# Fitting an antibody Fv to a helix-turn-helix protein

The target is a helix-turn-helix domain-containing protein from Eubacteriales, possibly a single domain of it. Its helices and loops present hydrophobic side chains close to acidic and basic ones. A binder has to cover nonpolar surface without burying a charge or a backbone polar group that has no partner.

Target sequence: MNKYTPPDFETIQKANAGDFAAMQKLLAHYNAYIMFFATHNGVVNYVYAEEIKARLMKAVLKFDIDR

Starting Fv: VH: QVQLVQSGAEVKKPGASVKVSCRASGYTFNQNRFSWVRQAPGQGLEWMGWIAPYQNVVDYSQKLQGRVTMTTDTSTNTVYMELRTLQSDDTAVYYCARPRTPDESSEDGKRTIVWGQGTTVTVSS VL: DVVMTQSPLSLPVTLGQPASISCRSSQSLLDSDGDTNLNWFQQGPGQSPRRLIYKVSNRLSGVPDRFSGSGSGTDFTLKISRVEAEDVGVYYCMQKNDGQSTFGGGTKVEIK

The two are predicted to dock like this:
């Protein structure tokens, strides 16, 4: 997937509704971004990476997609 | 169209707990988050919280935080709502609900709601 | 917590006449993006609630155009231009904010 291409709206819509496969697809799309924030001095903190993923999932589920 | 089937009526004493179940079809179970809403006799609707089953993410109303727990059993496509330390004003019909999926409608799909049939919980001494 | 206050609590109306239901929030529902997630629900006798209006003024498919929503900030209104017998029931406003939802106390519409 092109890193500059946003996820399609259907994937976002499904993830917002609680679709598990769509959420995993969304997390995979942002994996490089997640790892960027989880890396300090060239060392990946995998516990923090999982925390960022959990925060992203909750944010997606809380988002008002009808806007 | 998927239906939400809830467990039967319950009678409880003050101080007890109740656990209400809500069963959905398998493909909609992993495609939806589920909300719980209750309605006391002669009263309005009260939102209790929601759960996203496979993500294991919950959000509870601030009023009920600490007394409510929502869980899932993915092997039976069931969500649960447990309310602890029951009082008489917890007497209500408890509903599970989910948004309608795009597969079920071409218009306003996510804006419409599929409701369970409701579960009457009576708390009396 | 956001508190939603409806008035009146009971609204007897003459068939064919207009009805107006007020909903007020304890804080502004205008979010940082300029949107307002204020909904109206209808619950007929013995029926499950259904959504009529989302985002203040948008009718769902199948909702008659005699229903209209308006308002901003903290004050919102649902209007029925000509009440019909099928409109009997309880109407709720509901706000959504940051994953939390709050219903108003309800307004019972009945034909007098």
């Amino acid at each position: 997937m092109n890193k500059y291409t946003p996820p399609d709206f259907e994937t976002i819509q499904k993830a917002n509704a609680g679709d598990f496969a769509a959420m995993q697809k969304l997390l995979a799309h942002y994996n490089a971004y997640i790892m960027f924030f989880a890396t300090h001095n060239g060392v990946v903190n995998y516990v923090y990476a999982e925390e960022i993923k959990a925060r992203l999932m909750k944010a997606v589920l809380k988002f008002d997609i009808d806007r | 169209q998927v239906q939400l089937v809830q467990s039967g009526a319950e009678v409880k004493k003050p101080g007890a707990s109740v656990k209400v179940s809500c069963r959905a079809s398998g493909y909609t179970f992993n495609q939806n988050r589920f909300s719980w809403v209750r309605q006391a006799p002669g009263q309005g609707l009260e939102w209790m919280g929601w759960i996203a089953p496979y993500q294991n993410v919950v959000d509870y109303s601030q009023k009920l935080q600490g007394r409510v727990t929502m869980t899932t059993d993915t092997s039976t496509n069931t969500v649960y709502m447990e309310l602890r330390t029951l009082q008489s004003d917890d007497t209500a019909v408890y509903y599970c609900a989910r948004p309608r999926t795009p597969d079920e409608s071409s218009e306003d799909g996510k804006r419409t709601i599929v409701w369970g049939q409701g579960t009457t919980v009576t708390v009396s001494s | 917590d956001v508190v939603m206050t409806q008035s009146p609590l009971s609204l007897p109306v003459t068939l064919g006449q207009p009805a107006s239901i007020s909903c007020r929030s304890s804080q502004s529902l205008l979010d940082s993006d300029g949107d307002t997630n204020l909904n109206w629900f209808q619950q007929g006798p013995g029926q499950s609630p259904r959504r009529l209006i989302y985002k203040v003024s948008n009718r769902l498919s199948g909702v008659p155009d005699r229903f209209s929503g308006s308002g901003s900030g903290t004050d919102f209104t649902l209007k029925i231009s000509r009440v019909e017998a099928e409109d009997v029931g309880v109407y709720y406003c509901m706000q959504k904010n940051d994953g939390q939802s709050t219903f108003g106390g309800g307004t019972k519409v009945e034909i007098k």

Every structure and every verdict on binding here comes from computation, not from experiment. Binder residues are labelled heavy or light and numbered sequentially along each chain, not by an antibody scheme. Residues without a chain label belong to the target. Each variant is built on, and compared with, the best design so far, called the baseline.

## 1. Heavy Asn30Arg and light Asp33Gly

These replacements sit in CDR-H1 and CDR-L1. The starting design has no reliable pose, so neither old residue has a known partner. If we introduce the pair, predicted binding holds about steady, and the baseline stays.

Heavy Arg30 forms a backbone-to-backbone hydrogen bond with Phe20, which needs no particular side chain. Light Gly33 only grazes Arg67. Neither contact makes use of new side-chain chemistry, which may be why little changes.

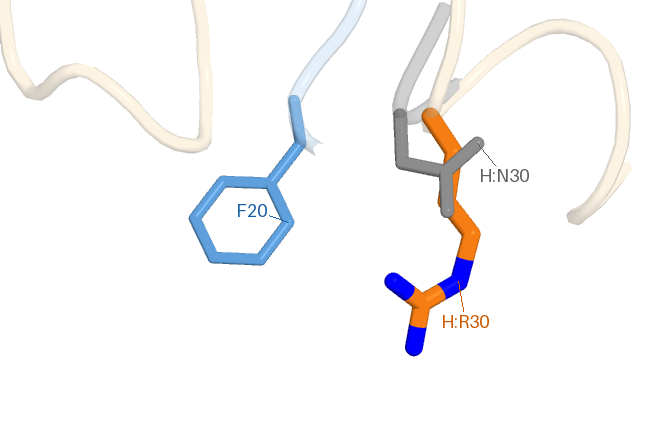
Heavy Asn30Arg beside Phe20, with the old side chain gray, the new one orange and target residues blue, as in all the close-ups. The close-ups each come from a single predicted structure, whose polar contacts are dashed; the text counts only contacts that most of the models share.

## 2. Heavy Pro99Arg and light Asp31Tyr

These positions lie in CDR-H3 and CDR-L1, again with no trustworthy contacts to start from. If you make both replacements, predicted binding goes up, and this variant becomes the baseline.

Heavy Arg99 hydrogen-bonds to Asn16, and light Tyr31 packs against Arg67. Arginine supplies hydrogen-bond donors that proline lacks, and an aromatic ring is a good surface for an arginine to lie on. Either could account for the gain.

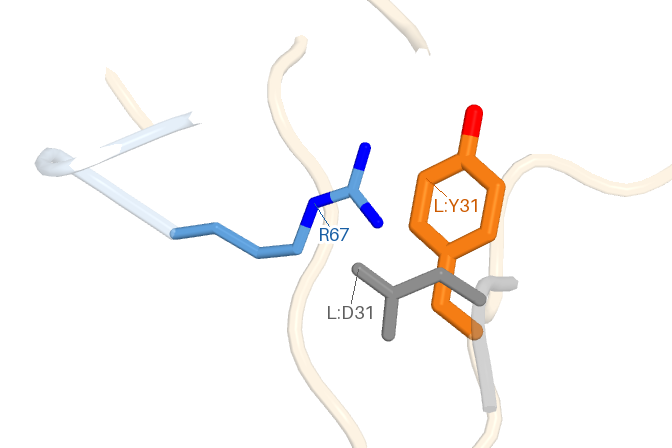
Light Asp31Tyr with the target's Arg67.

## 3. Heavy Asn30Ile, heavy Arg33Ser and light Asp98Tyr

In CDR-H1, heavy Asn30 bonds backbone to backbone with Phe20. Heavy Arg33 does the same with Ala17, and also packs on Leu61 and hydrogen-bonds to its backbone. Light Asp98, in CDR-L3, brushes Lys62. The predicted effect of these replacements is severely detrimental, and they are dropped.

No reliable pose remains. Serine is probably too short to reach Leu61 as arginine does, but the other replacements may share the blame.

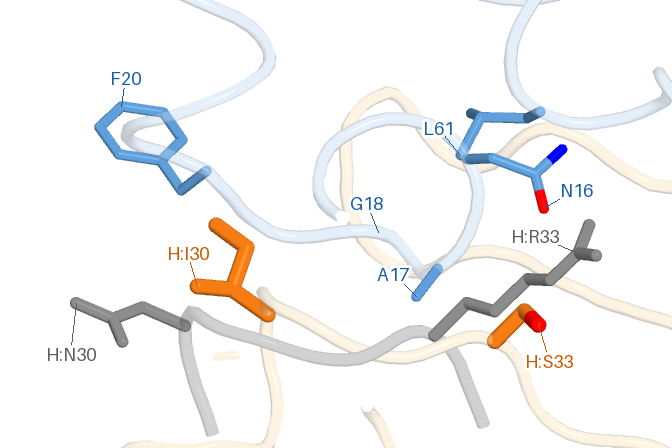
Heavy Arg33Ser and Asn30Ile with Asn16, Ala17, Gly18, Phe20 and Leu61.

## 4. Heavy Ala52Asp

Heavy Ala52, in CDR-H2, packs against Leu61. Placing aspartate in this part of the binding region strongly disfavors binding in the prediction, so alanine stays.

The model no longer settles on a pose. The likely cause is that a larger, charged group is pressed against a leucine, where it would shed water and find no polar partner.

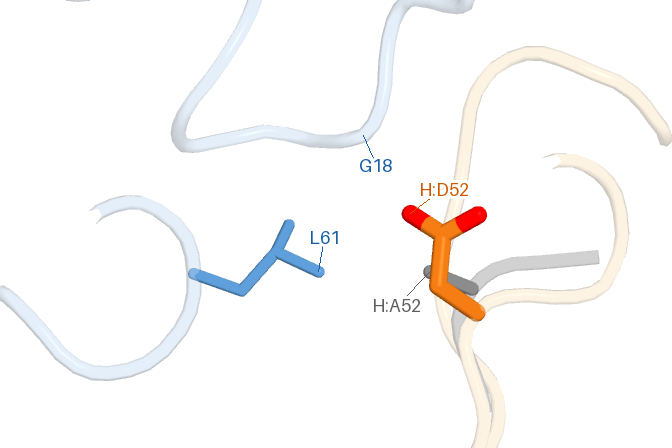
Heavy Ala52Asp with Gly18 and Leu61.

## 5. Heavy Tyr54Phe and heavy Thr101Ser

Heavy Tyr54, in CDR-H2, rests on Phe20, while heavy Thr101, in CDR-H3, has no lasting target contact. With both replacements in place, the target is predicted to be engaged about as well as by the baseline, which is retained.

Heavy Phe54 keeps the packing on Phe20, and heavy Ser101 stays out of contact. The tyrosine hydroxyl appears dispensable here.

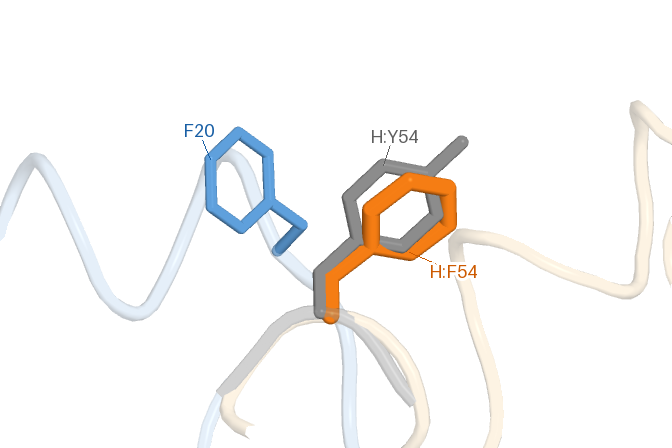
Heavy Tyr54Phe with Phe20.

## 6. Heavy Arg33Lys and heavy Thr101Ser

Heavy Arg33 links the Ala17 backbone with Leu61, and heavy Thr101 has no steady partner. If we introduce lysine and serine, we see much the same predicted binding, and neither is adopted.

Heavy Lys33 preserves the bonds to the Ala17 and Leu61 backbones, adds one to the Asn16 backbone, and packs on Ala17 instead of Leu61. Heavy Ser101 remains uninvolved. Elsewhere, heavy Gln55 gains packing on Phe20, and light Asp33 loses its packing on Arg67. Lysine, also long and cationic, seems able to do arginine's job.

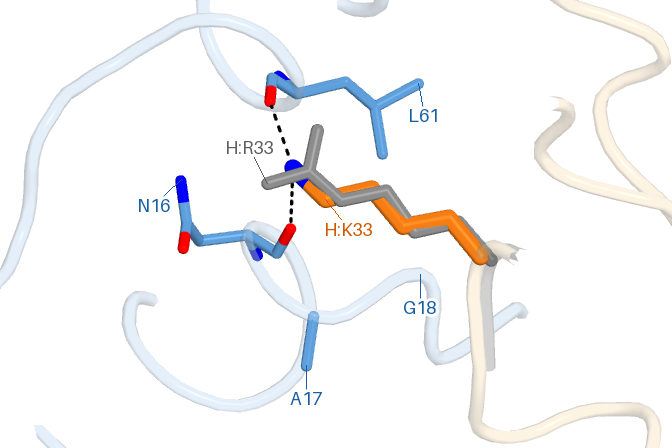
Heavy Arg33Lys with Asn16, Ala17, Gly18 and Leu61.

## 7. Heavy Asn30Thr, heavy Arg33Lys and heavy Pro102Phe

Heavy Asn30 holds the Phe20 backbone, heavy Arg33 touches Ala17 and Leu61, and heavy Pro102, in CDR-H3, packs on Lys14. If you make these replacements together, computed binding rises, and all are carried forward.

Heavy Thr30 keeps the backbone bond. Heavy Lys33 bonds to the backbones of Asn16, Ala17 and Leu61 and packs on the latter two. Heavy Phe102 spreads across Glu10, Gln13 and Lys14.

Beyond the replaced positions, heavy Trp50 gains packing on Lys62, heavy Lys110 hydrogen-bonds to Gln13, and light Arg51 forms a salt bridge with Asp66. Heavy Gln55 loses its packing on Met23, as does light Asp33 on Arg67. The ring's wider coverage of the helix is a plausible source of the gain, though it is not tested alone.

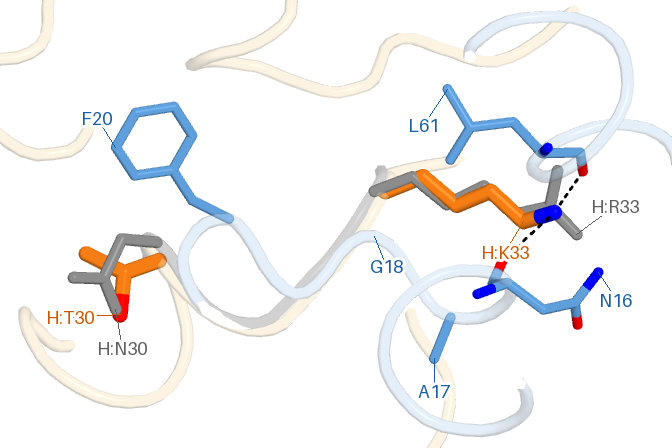
Heavy Arg33Lys and Asn30Thr with Asn16, Ala17, Gly18, Phe20 and Leu61.

## 8. Heavy Gln31Arg and light Asp98Asn

Heavy Gln31, in CDR-H1, packs on Asp19, and light Asp98 now has a salt bridge with Lys62. The effect on predicted binding is favorable, and the pair enters the baseline.

Heavy Arg31 still packs on Asp19, light Asn98 only skims Lys62, and heavy Lys110 loses its bond to Gln13. These contacts do not explain the gain. A positive charge near Asp19 might help, although no salt bridge appears there.

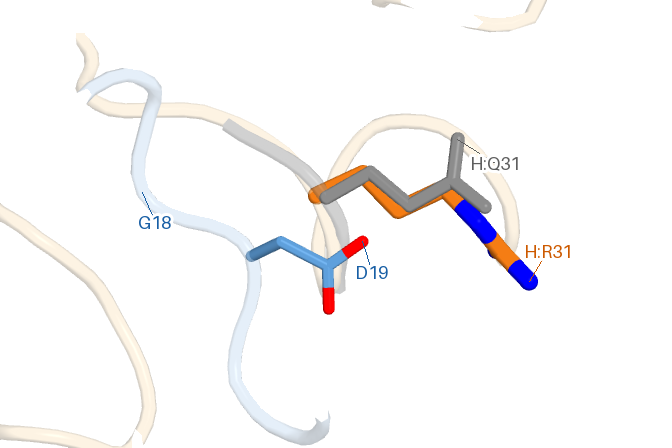
Heavy Gln31Arg with Gly18 and Asp19.

## 9. Heavy Arg99Asn and light Gly99Tyr

Heavy Arg99 now forms a salt bridge with Asp66. Light Gly99, in CDR-L3, bonds backbone to backbone with Lys62. Together, these replacements are predicted to disfavor binding, and the baseline is unchanged.

Neither new residue keeps a steady target contact. Heavy Asp59 gains packing and a salt bridge with Lys62, and heavy Arg31 a backbone bond with Asp19, evidently without making up the loss. Asparagine lacks arginine's reach and charge, and tyrosine may prevent the close backbone approach that glycine allows.

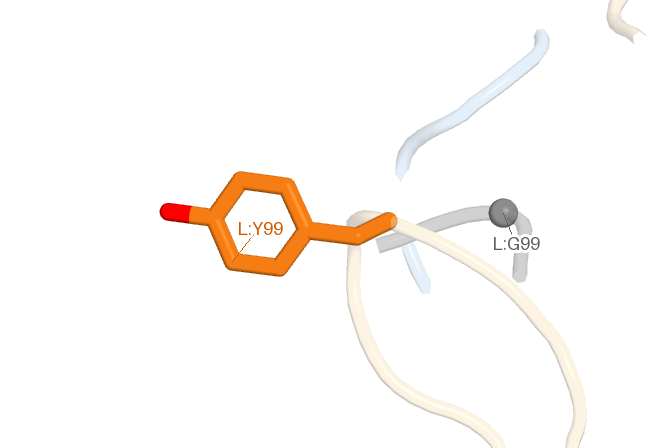
Light Gly99Tyr, with the old binder laid onto the new pose and no target residue near enough to draw.

## 10. Light Tyr54Phe

Light Tyr54 is a framework residue in marginal contact with Asp66. With phenylalanine in its place, the modelled engagement is about as good as the baseline's, and tyrosine is kept.

Light Phe54 is just as marginal, so the hydroxyl probably contributes little to the interface.

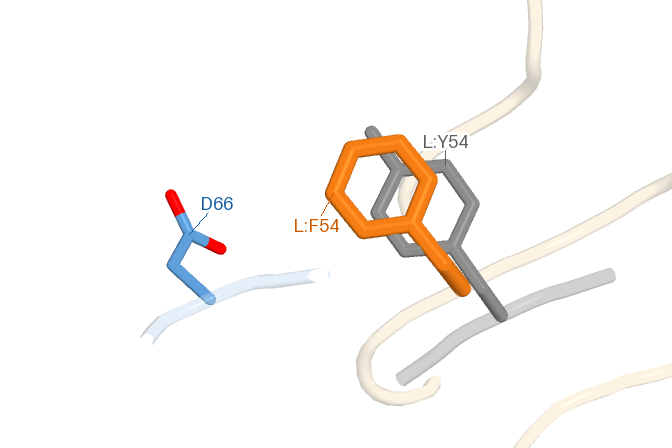
Light Tyr54Phe with Asp66.

## 11. Heavy Phe102Tyr

Heavy Phe102 lies across Glu10, Gln13 and Lys14. If we introduce tyrosine, we see tighter predicted binding, and this becomes the baseline.

Heavy Tyr102 hydrogen-bonds to Gln13. Light Tyr31 also gains a hydrogen bond to Asp64 and packing on Asp64 and Arg67. As the only replacement, the added hydroxyl earns the credit. It probably suits this polar helix face, though some of the benefit may come indirectly through the light chain.

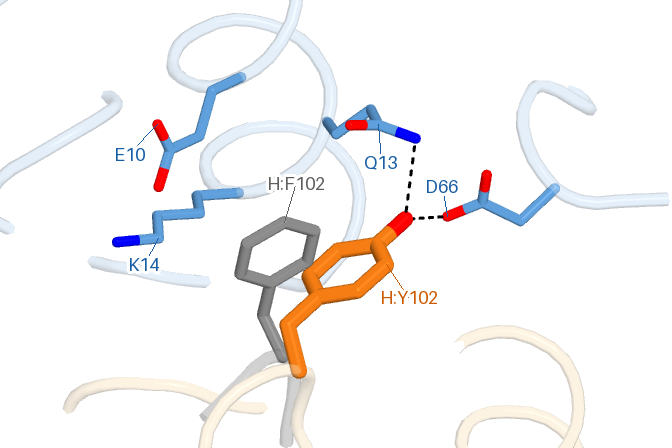
Heavy Phe102Tyr with Glu10, Gln13, Lys14 and Asp66.

## 12. Heavy Tyr54Ile

Heavy Tyr54 packs on Phe20. If you swap it for isoleucine, predicted binding stays roughly put, and so does the baseline.

Heavy Ile54 packs on Phe20 too. Since phenylalanine is also tolerated, the contact seems to need hydrophobic surface but not necessarily a ring.

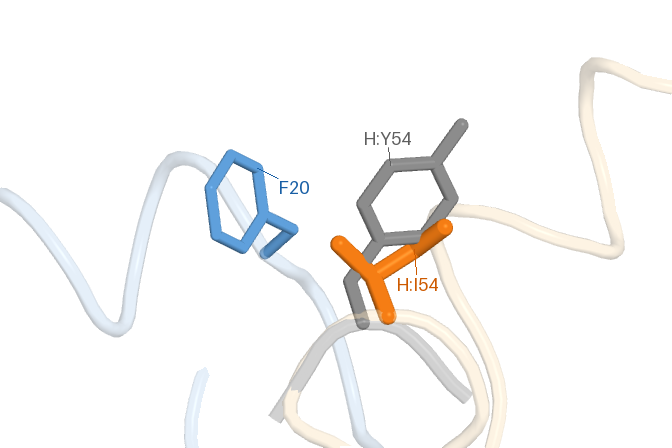
Heavy Tyr54Ile with Phe20.

## 13. Heavy Tyr54Trp and light Asn37Ser

Heavy Tyr54 sits against Phe20, and light Asn37, in CDR-L1, against Arg67. The computed effect of the pair on binding is favorable, and both are kept.

Heavy Trp54 maintains the Phe20 packing. Light Ser37 still packs on Arg67 and adds a hydrogen bond to its backbone, while heavy Arg111 gains one to the Asp66 backbone. The smaller serine may let the target's tail settle closer, and tryptophan may cover Phe20 more fully. Their shares cannot be separated.

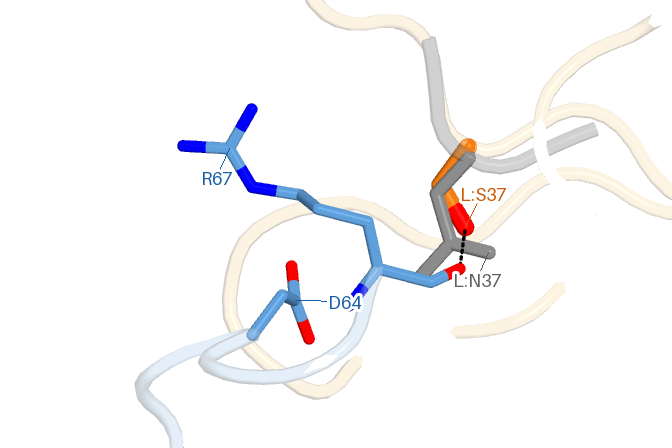
Light Asn37Ser with Asp64 and Arg67.

## 14. Heavy Trp50Tyr and light Asp33Asn

Heavy Trp50, in CDR-H2, packs on Leu61 and Lys62, and light Asp33 forms a salt bridge with Arg67. These replacements are predicted to disfavor binding heavily, and both are discarded.

Heavy Tyr50 and light Asn33 hardly reach their former partners. Nearby, heavy Gln55 loses its packing on Phe20, heavy Val58 its backbone bond to Lys58, and heavy Asp59 its salt bridge with Lys62. New hydrogen bonds, from heavy Gln55 to the Asp19 backbone and heavy Arg99 to Asn16, do not compensate. The smaller ring may loosen CDR-H2 as a whole, and the lost charge may add to the damage.

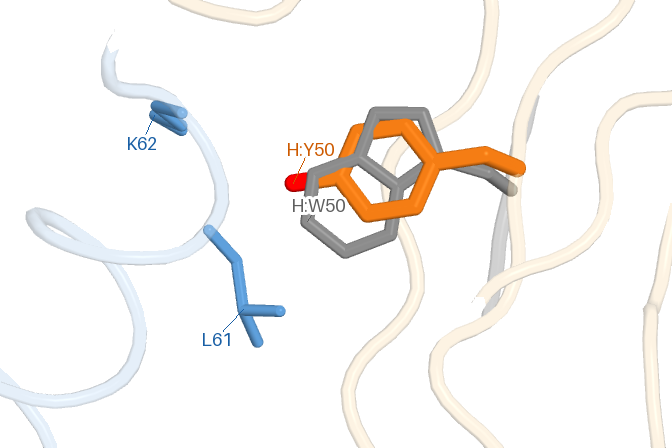
Heavy Trp50Tyr with Leu61 and Lys62.

## 15. Heavy Gln55Asn, heavy Arg111Gly and light Asp35Ser

Heavy Gln55, in CDR-H2, bonds to the Gly18 backbone and packs on Phe20, Met23, Met57 and Leu61. Heavy Arg111, in CDR-H3, packs on Asp66 and bonds to its backbone. Light Asp35, in CDR-L1, packs on Arg67 and forms a salt bridge with it. With the replacements in place, the target is predicted to be engaged less well than by the baseline, which stands.

Heavy Asn55 keeps Gly18 and the methionines but no longer packs on Phe20 or Leu61. Heavy Gly111 just brushes Arg67, and light Ser35 has no steady contact. Heavy Lys33 loses its packing and heavy Asp59 its salt bridge, while heavy Arg31 picks up Asp19 and heavy Arg99 picks up Asn16 and Arg67. Every replacement shortens a contacting side chain, so any could contribute.

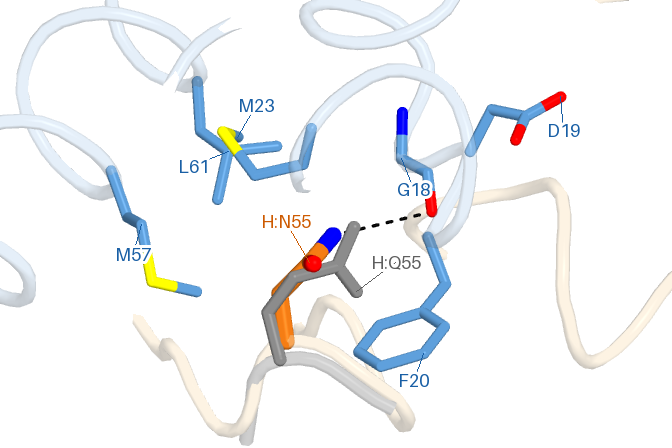
Heavy Gln55Asn with Gly18, Asp19, Phe20, Met23, Met57 and Leu61.

## The resulting design

The best design is variant 13. It carries heavy Asn30Thr, Gln31Arg, Arg33Lys, Tyr54Trp, Pro99Arg and Pro102Tyr, with light Asp31Tyr, Asn37Ser and Asp98Asn. It is predicted to bind far better than the start, and its interface is modelled with confidence.

Final Fv: VH: QVQLVQSGAEVKKPGASVKVSCRASGYTFTRNKFSWVRQAPGQGLEWMGWIAPWQNVVDYSQKLQGRVTMTTDTSTNTVYMELRTLQSDDTAVYYCARRRTYDESSEDGKRTIVWGQGTTVTVSS VL: DVVMTQSPLSLPVTLGQPASISCRSSQSLLYSDGDTSLNWFQQGPGQSPRRLIYKVSNRLSGVPDRFSGSGSGTDFTLKISRVEAEDVGVYYCMQKNNGQSTFGGGTKVEIK

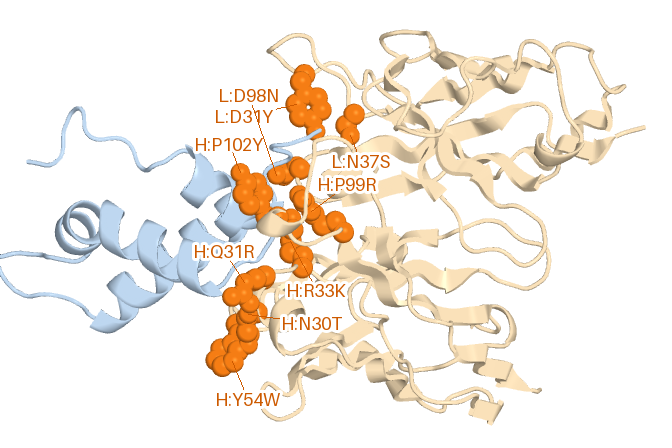
The final complex, with the target pale blue, the binder pale orange and side chains that differ from the start as orange spheres.

## What this target wants from a binder

The predictions favor close, uncharged packing around Leu61 and Phe20. CDR-H2 supplies it through a large ring at heavy 50, alanine at heavy 52, a hydrophobic residue at heavy 54 and glutamine at heavy 55. Heavy Val57, Val58 and Asp59 extend the contact to Lys58 and Lys62. Heavy 33 suits a long cationic side chain that can bond to the target's backbone, and heavy 102 suits tyrosine, which both covers the helix and bonds to Gln13.

At the target's tail, the models favor complementary charges: heavy Arg99 and Lys110 for Asp66, and light Asp33 and Asp35 for Arg67. Heavy Arg111 and light Tyr31, Ser37 and Asn98 add hydrogen bonds, while light Gly99 meets the Lys62 backbone.

The clearest thing to avoid is aspartate at heavy 52. Shrinking heavy 33, 50, 55, 99 or 111, removing the acids that face Arg67, and enlarging light 99 also accompany weaker predicted binding, though only in combination with other replacements.